The target is dihaem cytochrome c from Rhodobacterales.

Target sequence: MRRFLTPLVLATLAMPAFAEDDYIRPVQHPLTQEECSACHMAYPPSLLPARSWSEIMNTLDDHFGEDASLGEEARAEIEAYLVSAAGDANGRRFRAAPADETPLRITDLPWFNREHKREVSTRMLERAGSMSNCSACHRGAERGYFEDD

Starting minibinder sequence: QPFEGLTEDEERALRRFRMHLRLYQAGPPGQADRLLAAMERTRARVDPNSELYAEMQRRIEAALA

Predicted complex (target, then binder):
């Protein structure tokens, strides 16, 4: 019997095994990285909606009690980048907060509290200084990797 | 008061530098390297022949001592 062939492959298993589970795209705009990483890491833009980034960038003169004002050209360029990379960019819906709310802190999002409430002890928080110091527990956080270390 | 005739950009740079220096001196966990780098970047944007530059350099050196 000379059946010629038919090796056929069924599926495309295009799965990079580990990059998608704990990866959140970091800031990729050099000016944003430079200006937004002085006191804390520059946070991944997809973690807030565009309306929140606009509010943050238009209230820098009272940035959680500090005056982090920028020159208008830099402010506008950074705002445009953050909005373009926000969690609801490209027609996506930002589901981590109600549409009528404008969260200004990633640490105030309900999912953040659910994931960290039991796992961050008082001693861990004292060493980190705040819940927003992601790198204190996530060694790769500035590169976008949020695995438990 | 010690620096008169600053441009708007220079006044903004001085305000940011003072904020970063105050936070650096307060010693918050996990922020020292970022704050130092931010102060050095701000100094680098200022005219190196200015009194403002010399003051920023002096403050940074004192903070490292």
């Amino acid at each position: 019997m000379r059946r010629f062939l038919t090796p056929l492959v069924l599926a495309t298993l295009a799965m990079p095994a580990f990059a998608e589970d704990d990866y959140i795209r970091p800031v990729q705009h050099p000016l944003t990285q430079e200006e937004c990483s002085a006191c804390h890491m520059a946070y991944p833009p997809s973690l807030l909606p565009a309306r929140s980034w606009s509010e943050i960038m238009n209230t820098l003169d009272d940035h959680f009690g500090e005056d982090a004002s920028l020159g208008e050209e830099a402010r506008a360029e950074i705002e445009a980048y953050l909005v373009s990379a926000a969690g609801d960019a490209n027609g996506r819906r930002f589901r981590a907060a109600p549409a009528d709310e404008t969260p200004l802190r990633i640490t105030d999002l309900p999912w953040f509290n659910r994931e960290h409430k039991r796992e961050v002890s008082t001693r861990m928080l004292e060493r980190a200084g705040s819940m927003s110091n992601c790198s204190a527990c996530h060694r790769g956080a500035e590169r976008g990797y949020f695995e438990d270390d | 008061q010690p620096f008169e005739g600053l441009t708007e950009d220079e006044e903004r740079a001085l305000r940011r530098f003072r904020m970063h220096l105050r936070l650096y001196q307060a010693g918050p966990p996990g922020q020292a390297d970022r704050l130092l780098a931010a102060m050095e970047r701000t100094r680098a944007r200022v005219d190196p022949n200015s009194e403002l530059y010399a003051e920023m350099q002096r403050r940074i050196e004192a903070a490292l001592a």

Every structure and outcome here comes from computational prediction, with nothing measured in the lab.

## Candidate 1: Q31K and R34F

Mutating the starting binder with Q31K and R34F is expected to reduce affinity greatly. In the parent, loop residue Gln31 rests against target Cys39 and hydrogen bonds to its backbone. Binder Arg34, on helix 2, lies along target Ala38, His40 and Met41 and forms a salt bridge with Glu142.

Lysine lacks glutamine's amide, and phenylalanine cannot pair with a carboxylate. Either loss could matter, but the candidate has no reliable placement on the target, so its contacts cannot be read. The starting design remains the parent.

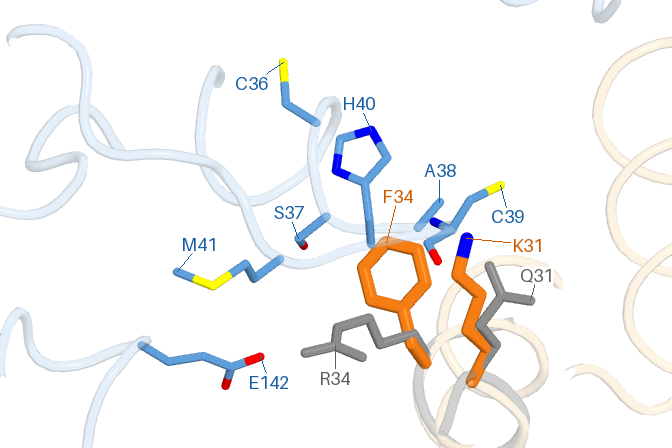
Q31K and R34F laid onto the parent's pose, with old side chains in gray, new ones in orange and target residues, including Cys39, Met41 and Glu142, in blue. In every panel, a dashed line is a polar contact in that particular model; the discussion ignores those that don't recur across predictions.

## Candidate 2: R12I and L35H

With R12I and L35H, the design ranks far worse. The parent's Arg12, on helix 1, leans on target loop residues Leu70 and Gly71. Its Leu35, on helix 2, sits against target Cys39 and shares a backbone-to-backbone hydrogen bond with target Ala38.

Isoleucine shortens the first side chain and removes its charge, while histidine puts a rigid, polar ring at the second site. The modelled complex is too uncertain to show which mutation does the damage, and the pair is dropped.

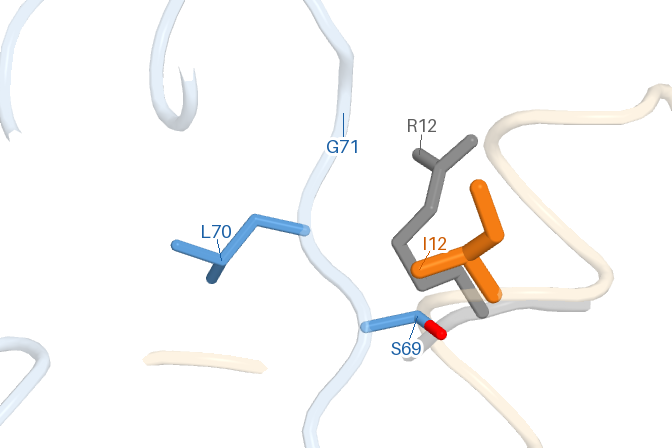
R12I beside target Ser69, Leu70 and Gly71.

## Candidate 3: R16I and R34D

Predicted affinity decreases sharply when R16I is combined with R34D. On helix 1 of the parent, Arg16 forms a salt bridge with target Glu35 and hydrogen bonds to the backbone of target Ala68. An isoleucine side chain can do neither.

Aspartate at binder position 34 would bring a negative charge toward target Glu142, the former partner of the arginine. Poorer charge matching is a reasonable inference, although no dependable binding geometry emerges to confirm it. The parent is unchanged.

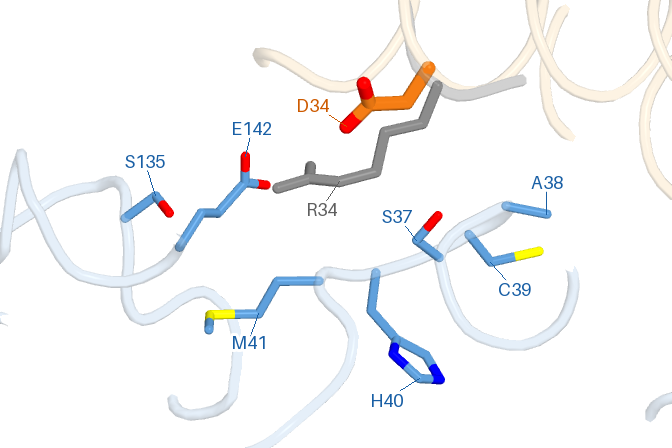
R34D superimposed on the parent's pose, near target Ala38, His40, Met41 and Glu142.

## Candidate 4: R12P and R16F

R12P with R16F gives a much poorer predicted binder. These mutations replace the helix 1 arginines that reach target Leu70 and Gly71 (from position 12) and target Glu35 and Ala68 (from position 16).

Proline has no backbone amide hydrogen and may distort the helix. Phenylalanine offers bulk without arginine's charge or hydrogen bond donors. The candidate cannot be positioned with confidence, so both explanations stay open, and neither mutation is kept.

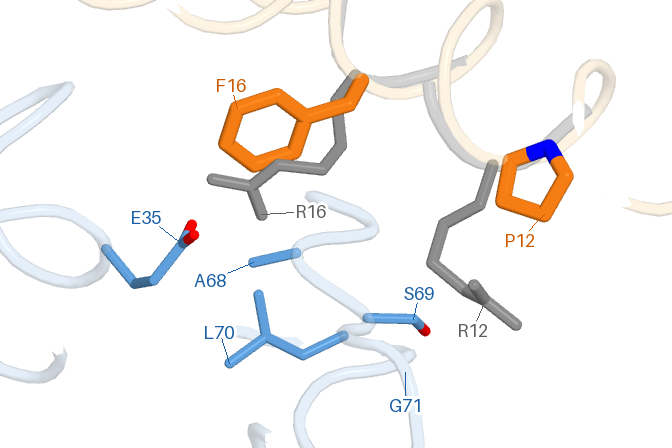
R12P and R16F overlaid on the parent's pose, with target Glu35 and the loop from Ala68 to Gly71.

## Candidate 5: R12W and R34W

The double mutation R12W and R34W ranks far worse than the parent. Tryptophan could in principle cover the nonpolar surfaces that these arginines touch, at target Leu70 and Met41. However, its broad ring is less adaptable than an arginine chain and cannot replace the salt bridge to target Glu142. With no trustworthy model of the complex, poor fit and lost charge are only possible causes. The parent stays.

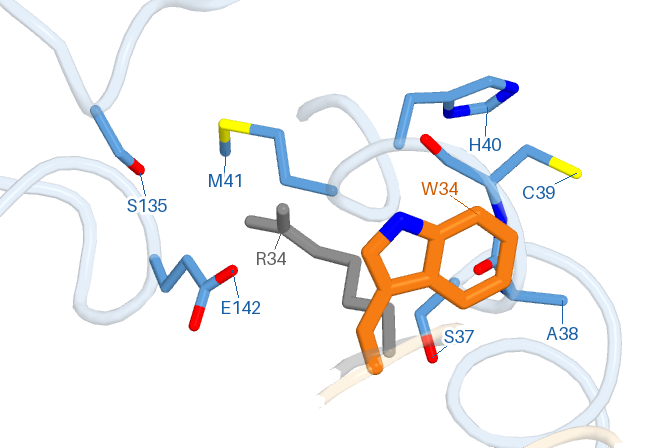
R34W placed on the parent's pose, among target Ala38, His40, Met41 and Glu142.

## Candidate 6: G30D and L35Q

Together, G30D and L35Q are expected to reduce affinity by a wide margin. Gly30, in the binder loop before helix 2, only grazes target Asn133, while binder Leu35 lies against target Cys39.

Glycine permits backbone shapes that other residues adopt less easily, so aspartate might strain the loop. Glutamine makes position 35 polar at a broadly similar size. The prediction settles on no clear binding mode, and the effects cannot be separated. The candidate is set aside.

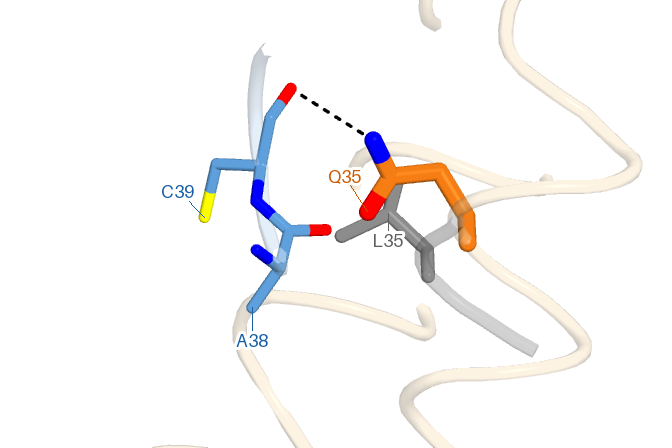
L35Q next to target Ala38 and Cys39.

## Candidate 7: R12Q and R34G

Introducing R12Q and R34G causes a large decrease in predicted affinity. Glutamine retains part of the chain that meets target Leu70 and Gly71. Glycine removes the entire side chain that runs along target Ala38, His40 and Met41 to Glu142, and it may also loosen helix 2.

The new contacts are too uncertain to interpret. Every replacement of binder Arg34 so far accompanies a large loss, which suggests that it matters, though it is never mutated alone. Neither mutation carries forward.

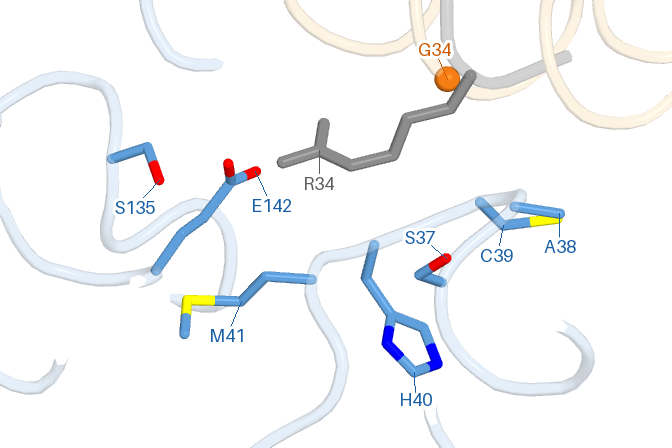
R34G facing target Ala38, His40, Met41 and Glu142.

## Candidate 8: P2N and R12I

Pairing P2N with R12I yields a better predicted binder. Binder position 2, in the N-terminal loop, has no lasting contact with the target as either proline or asparagine. Binder Ile12 gives up target Gly71 but stays against Leu70, a natural partner for a branched hydrocarbon side chain. Elsewhere, binder Arg16 gains a hydrogen bond to the backbone of target Glu35, and binder Leu23 comes to rest on target Glu66.

Helix 1 may be seated better, though the gain cannot be assigned to one mutation. R12I also appears in candidate 2, which makes L35H the likelier problem there. This design, with both P2N and R12I, becomes the parent.

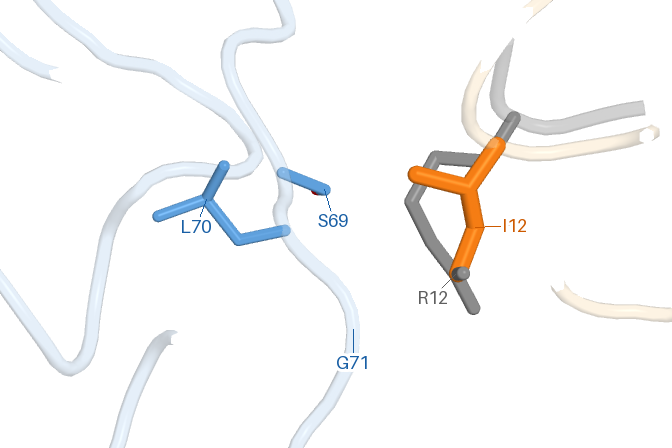
R12I at the target loop formed by Ser69, Leu70 and Gly71.

## Candidate 9: R16M and L35Q

Against the new parent, R16M with L35Q ranks far worse. The parent's Arg16 pairs with target Glu35, hydrogen bonds to the backbones of Glu35 and Ala68, and touches Leu70. Methionine could preserve the nonpolar contact but not those polar interactions.

L35Q alters the contact with target Cys39 at the same time, and no credible arrangement of the complex is predicted. The result fits an important role for binder Arg16 without proving it. Both mutations are discarded.

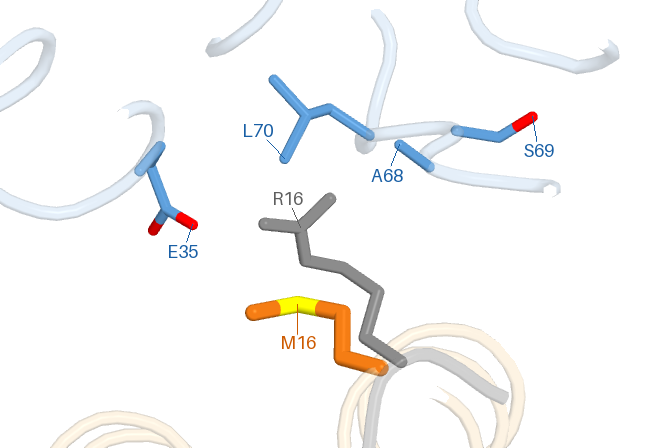
R16M mapped onto the parent's pose, beside target Glu35, Ala68 and Leu70.

## Candidate 10: M19S and L35Q

Predicted affinity decreases steeply with M19S and L35Q. On helix 1, the parent's Met19 lies across target Glu66 and Ala68. The smaller serine instead hydrogen bonds to target Glu66 and the backbone of Asp67. Binder Gln35 only brushes target Ala38 and Cys39, without the backbone hydrogen bond that leucine makes.

Some contacts appear, including binder Ile12 with target Ser69 and a hydrogen bond from binder Arg34 to the target His40 backbone. However, binder Arg16, His20 and Pro29 lose their packing against target Leu70, Ala38 and Gly129, respectively. The new hydrogen bonds apparently do not make up for the lost packing, and the parent is retained.

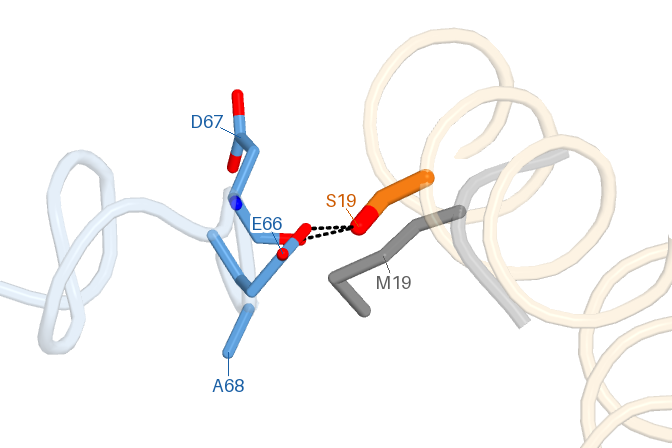
M19S alongside target Glu66, Asp67 and Ala68.

## Candidate 11: L35Q and R45K

The candidate carrying L35Q and R45K is a far poorer predicted binder. On helix 2, the parent's Arg45 bridges to target Glu34 and Glu35, whereas lysine reaches only Glu35. Binder Gln35 again makes only glancing contact with target Ala38 and Cys39.

Binder Ile12 picks up target Ser69, and binder Arg34 bonds to the target Ser37 backbone. Meanwhile, binder His20, Leu23 and Pro29 come away from target Ala38, Glu66 and Gly129, respectively. The losses at His20 and Pro29 echo candidate 10 and suggest a loosening beyond the mutated sites. The pair is not adopted.

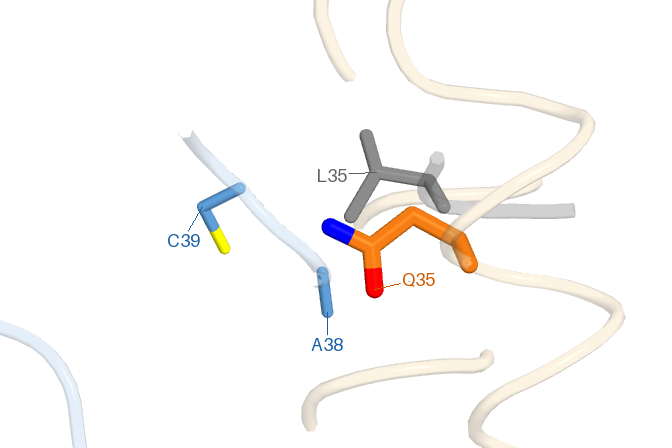
L35Q shown with target Ala38 and Cys39.

## Candidate 12: H20I and L36I

H20I combined with L36I is expected to reduce affinity. The parent's His20, on helix 1, rests on target Ala38, while isoleucine only skims Ala38 and Cys39. Binder position 36, on helix 2, has no persistent target contact before or after.

Binder Leu23 and Arg34 gain contact with target Cys39, and Arg34 bonds to the target Ser37 backbone. In exchange, binder Arg16 loses its hold on target Ala68 and Leu70, and binder Gln31 loses its hydrogen bond to target Cys39. Weaker anchoring by Arg16 may explain the decline, but it is unclear which mutation causes it. The parent stands.

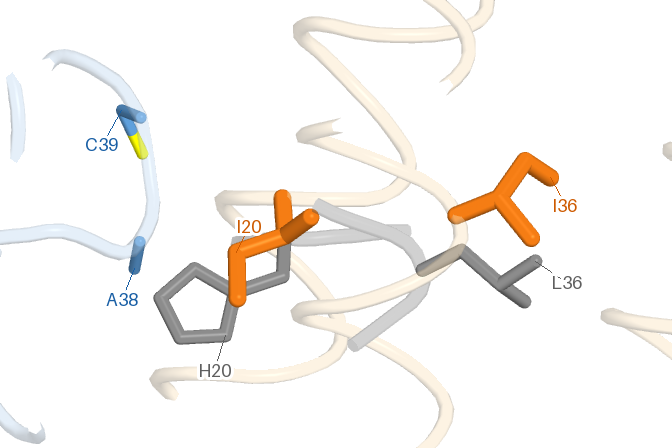
H20I and L36I, with target Ala38 and Cys39.

## Candidate 13: R16N and R41H

With R16N and R41H in place, the design ranks much worse. Asparagine can donate hydrogen bonds, but it is neutral and probably too short to span target Glu35 and Ala68 as binder Arg16 does.

On helix 2, the parent's Arg41 lies against target Glu34 and hydrogen bonds to its backbone, a reach that histidine may not match. These are inferences from the parent, because the candidate's position on the target is unresolved. Neither mutation is retained.

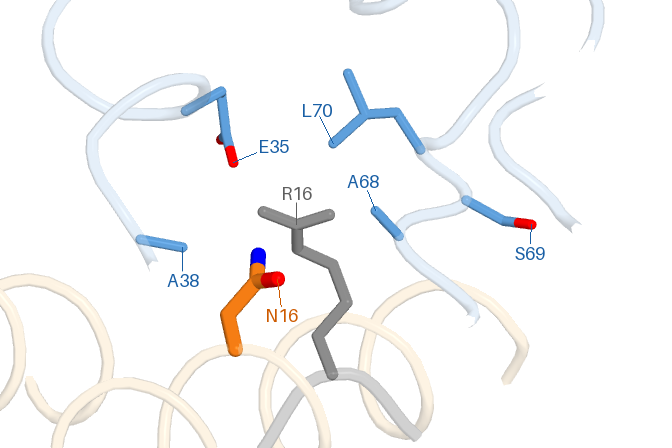
R16N near target Glu35, Ala38, Ala68 and Leu70.

## Candidate 14: R22H and R41W

R22H and R41W together are expected to reduce affinity severely. The parent's Arg22, on helix 1, forms a salt bridge with target Glu66, which a shorter and mostly neutral histidine is unlikely to maintain. Tryptophan at binder position 41 puts a bulky ring where arginine reaches the backbone of target Glu34.

Both mutations remove positive charge beside acidic target residues. That is a plausible cause, though the predicted complex is too doubtful to check it. The parent is kept.

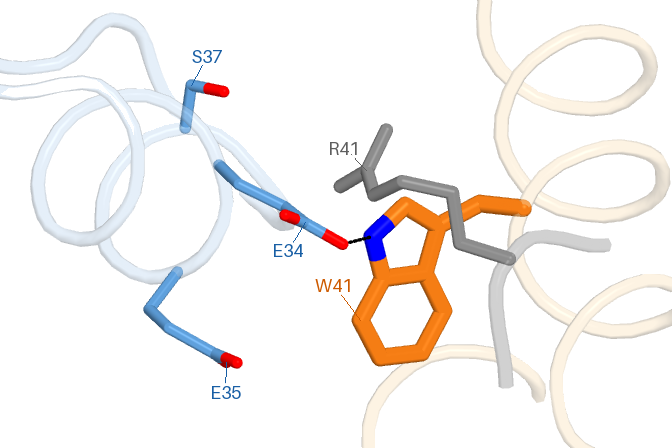
R41W by target Glu34, Glu35 and Ser37.

## Candidate 15: L23G and L35Y

For L23G with L35Y, predicted affinity decreases greatly. Glycine removes the side chain with which binder Leu23 touches target Glu66, and it may destabilize helix 1. Tyrosine adds a large ring at position 35, where the binder backbone comes close enough to hydrogen bond with target Ala38.

As with histidine in candidate 2, a ring may fit poorly there, but no reliable geometry is available to show a clash. The mutations go no further.

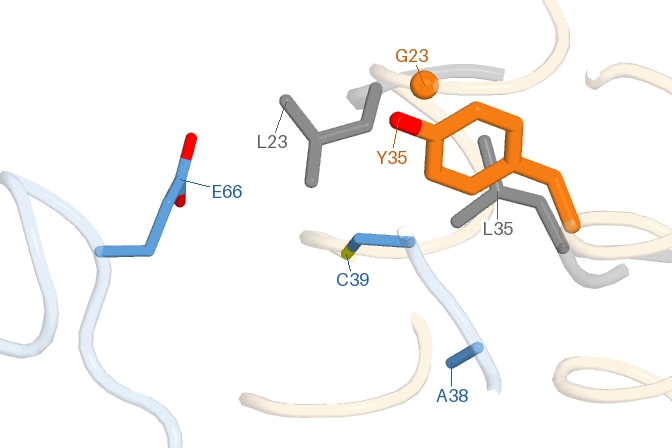
L23G and L35Y, with target Ala38, Cys39 and Glu66.

## Candidate 16: H20I and L35Q

Combining H20I with L35Q is expected to enhance affinity. Binder Ile20 touches target Ala38 and Cys39 only lightly, where histidine rests on Ala38. Binder Gln35 gives up the backbone bond to target Ala38, but it now sits against Cys39 and hydrogen bonds to that residue's backbone.

Binder Met19 also reaches target Cys39, binder Leu23 moves there from target Glu66, and binder Pro29 gains target Arg127. Binder Gln31 loses its hydrogen bond to target Cys39.

Each mutation ranks worse with other partners, so the benefit appears to depend on the combination. One possibility is that removing the histidine ring lets both helices settle around target Cys39, bringing glutamine within bonding distance. Both mutations are carried forward.

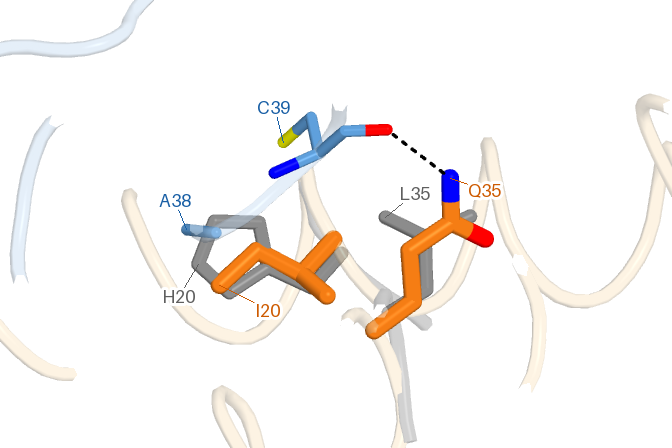
H20I and L35Q around target Ala38 and Cys39.

## The resulting design

Candidate 16 is the best design overall. It carries P2N, R12I, H20I and L35Q, ranks far better than the start and has a confidently predicted interface.

Final sequence: QNFEGLTEDEEIALRRFRMILRLYQAGPPGQADRQLAAMERTRARVDPNSELYAEMQRRIEAALA

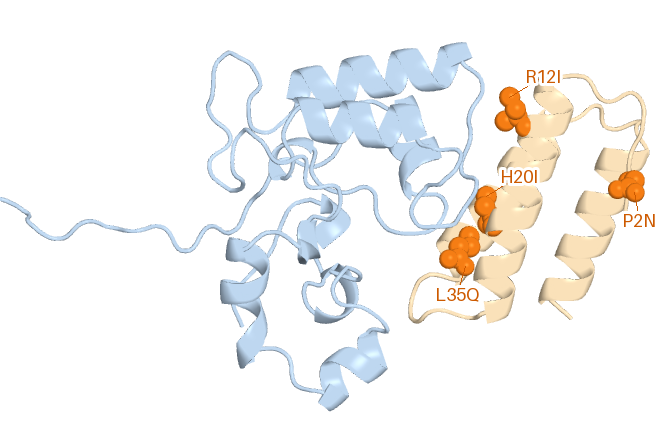
The whole final complex, with the target in pale blue, the binder in pale orange and side chains that differ from the start as orange spheres.

## What the predictions favor

The predictions favor long, positively charged side chains facing the target's acidic residues. On helix 1, binder Arg15, Arg16 and Arg22 pair with target Asp67, Glu35 and Glu66, respectively. On helix 2, binder Arg34, Arg41 and Arg45 pair with target Glu142, Glu34 and Glu35. The case is strongest for Arg16 and Arg34, which combine charge with close packing and whose replacement always accompanies a large predicted loss, although always alongside another mutation.

Around target Ala38 and Cys39, the favored surface is mostly nonpolar, supplied by binder Met19, Leu23 and the binder's own Ala38. Binder Gln35 adds a hydrogen bond to the target backbone there, but it is favored only in the company of Ile20. At the edges, binder Ile12 suits target Leu70, binder Pro29 covers target Arg127 to Gly129, and binder Gln31 hydrogen bonds to target Asn133.

The predictions argue against removing or reversing the charge of the paired arginines, placing aromatic rings at binder positions 34 and 35, and putting glycine or proline into the contacting helices. They also favor judging positions 20 and 35 together, since mutations that rank worse in separate candidates can rank better as a pair.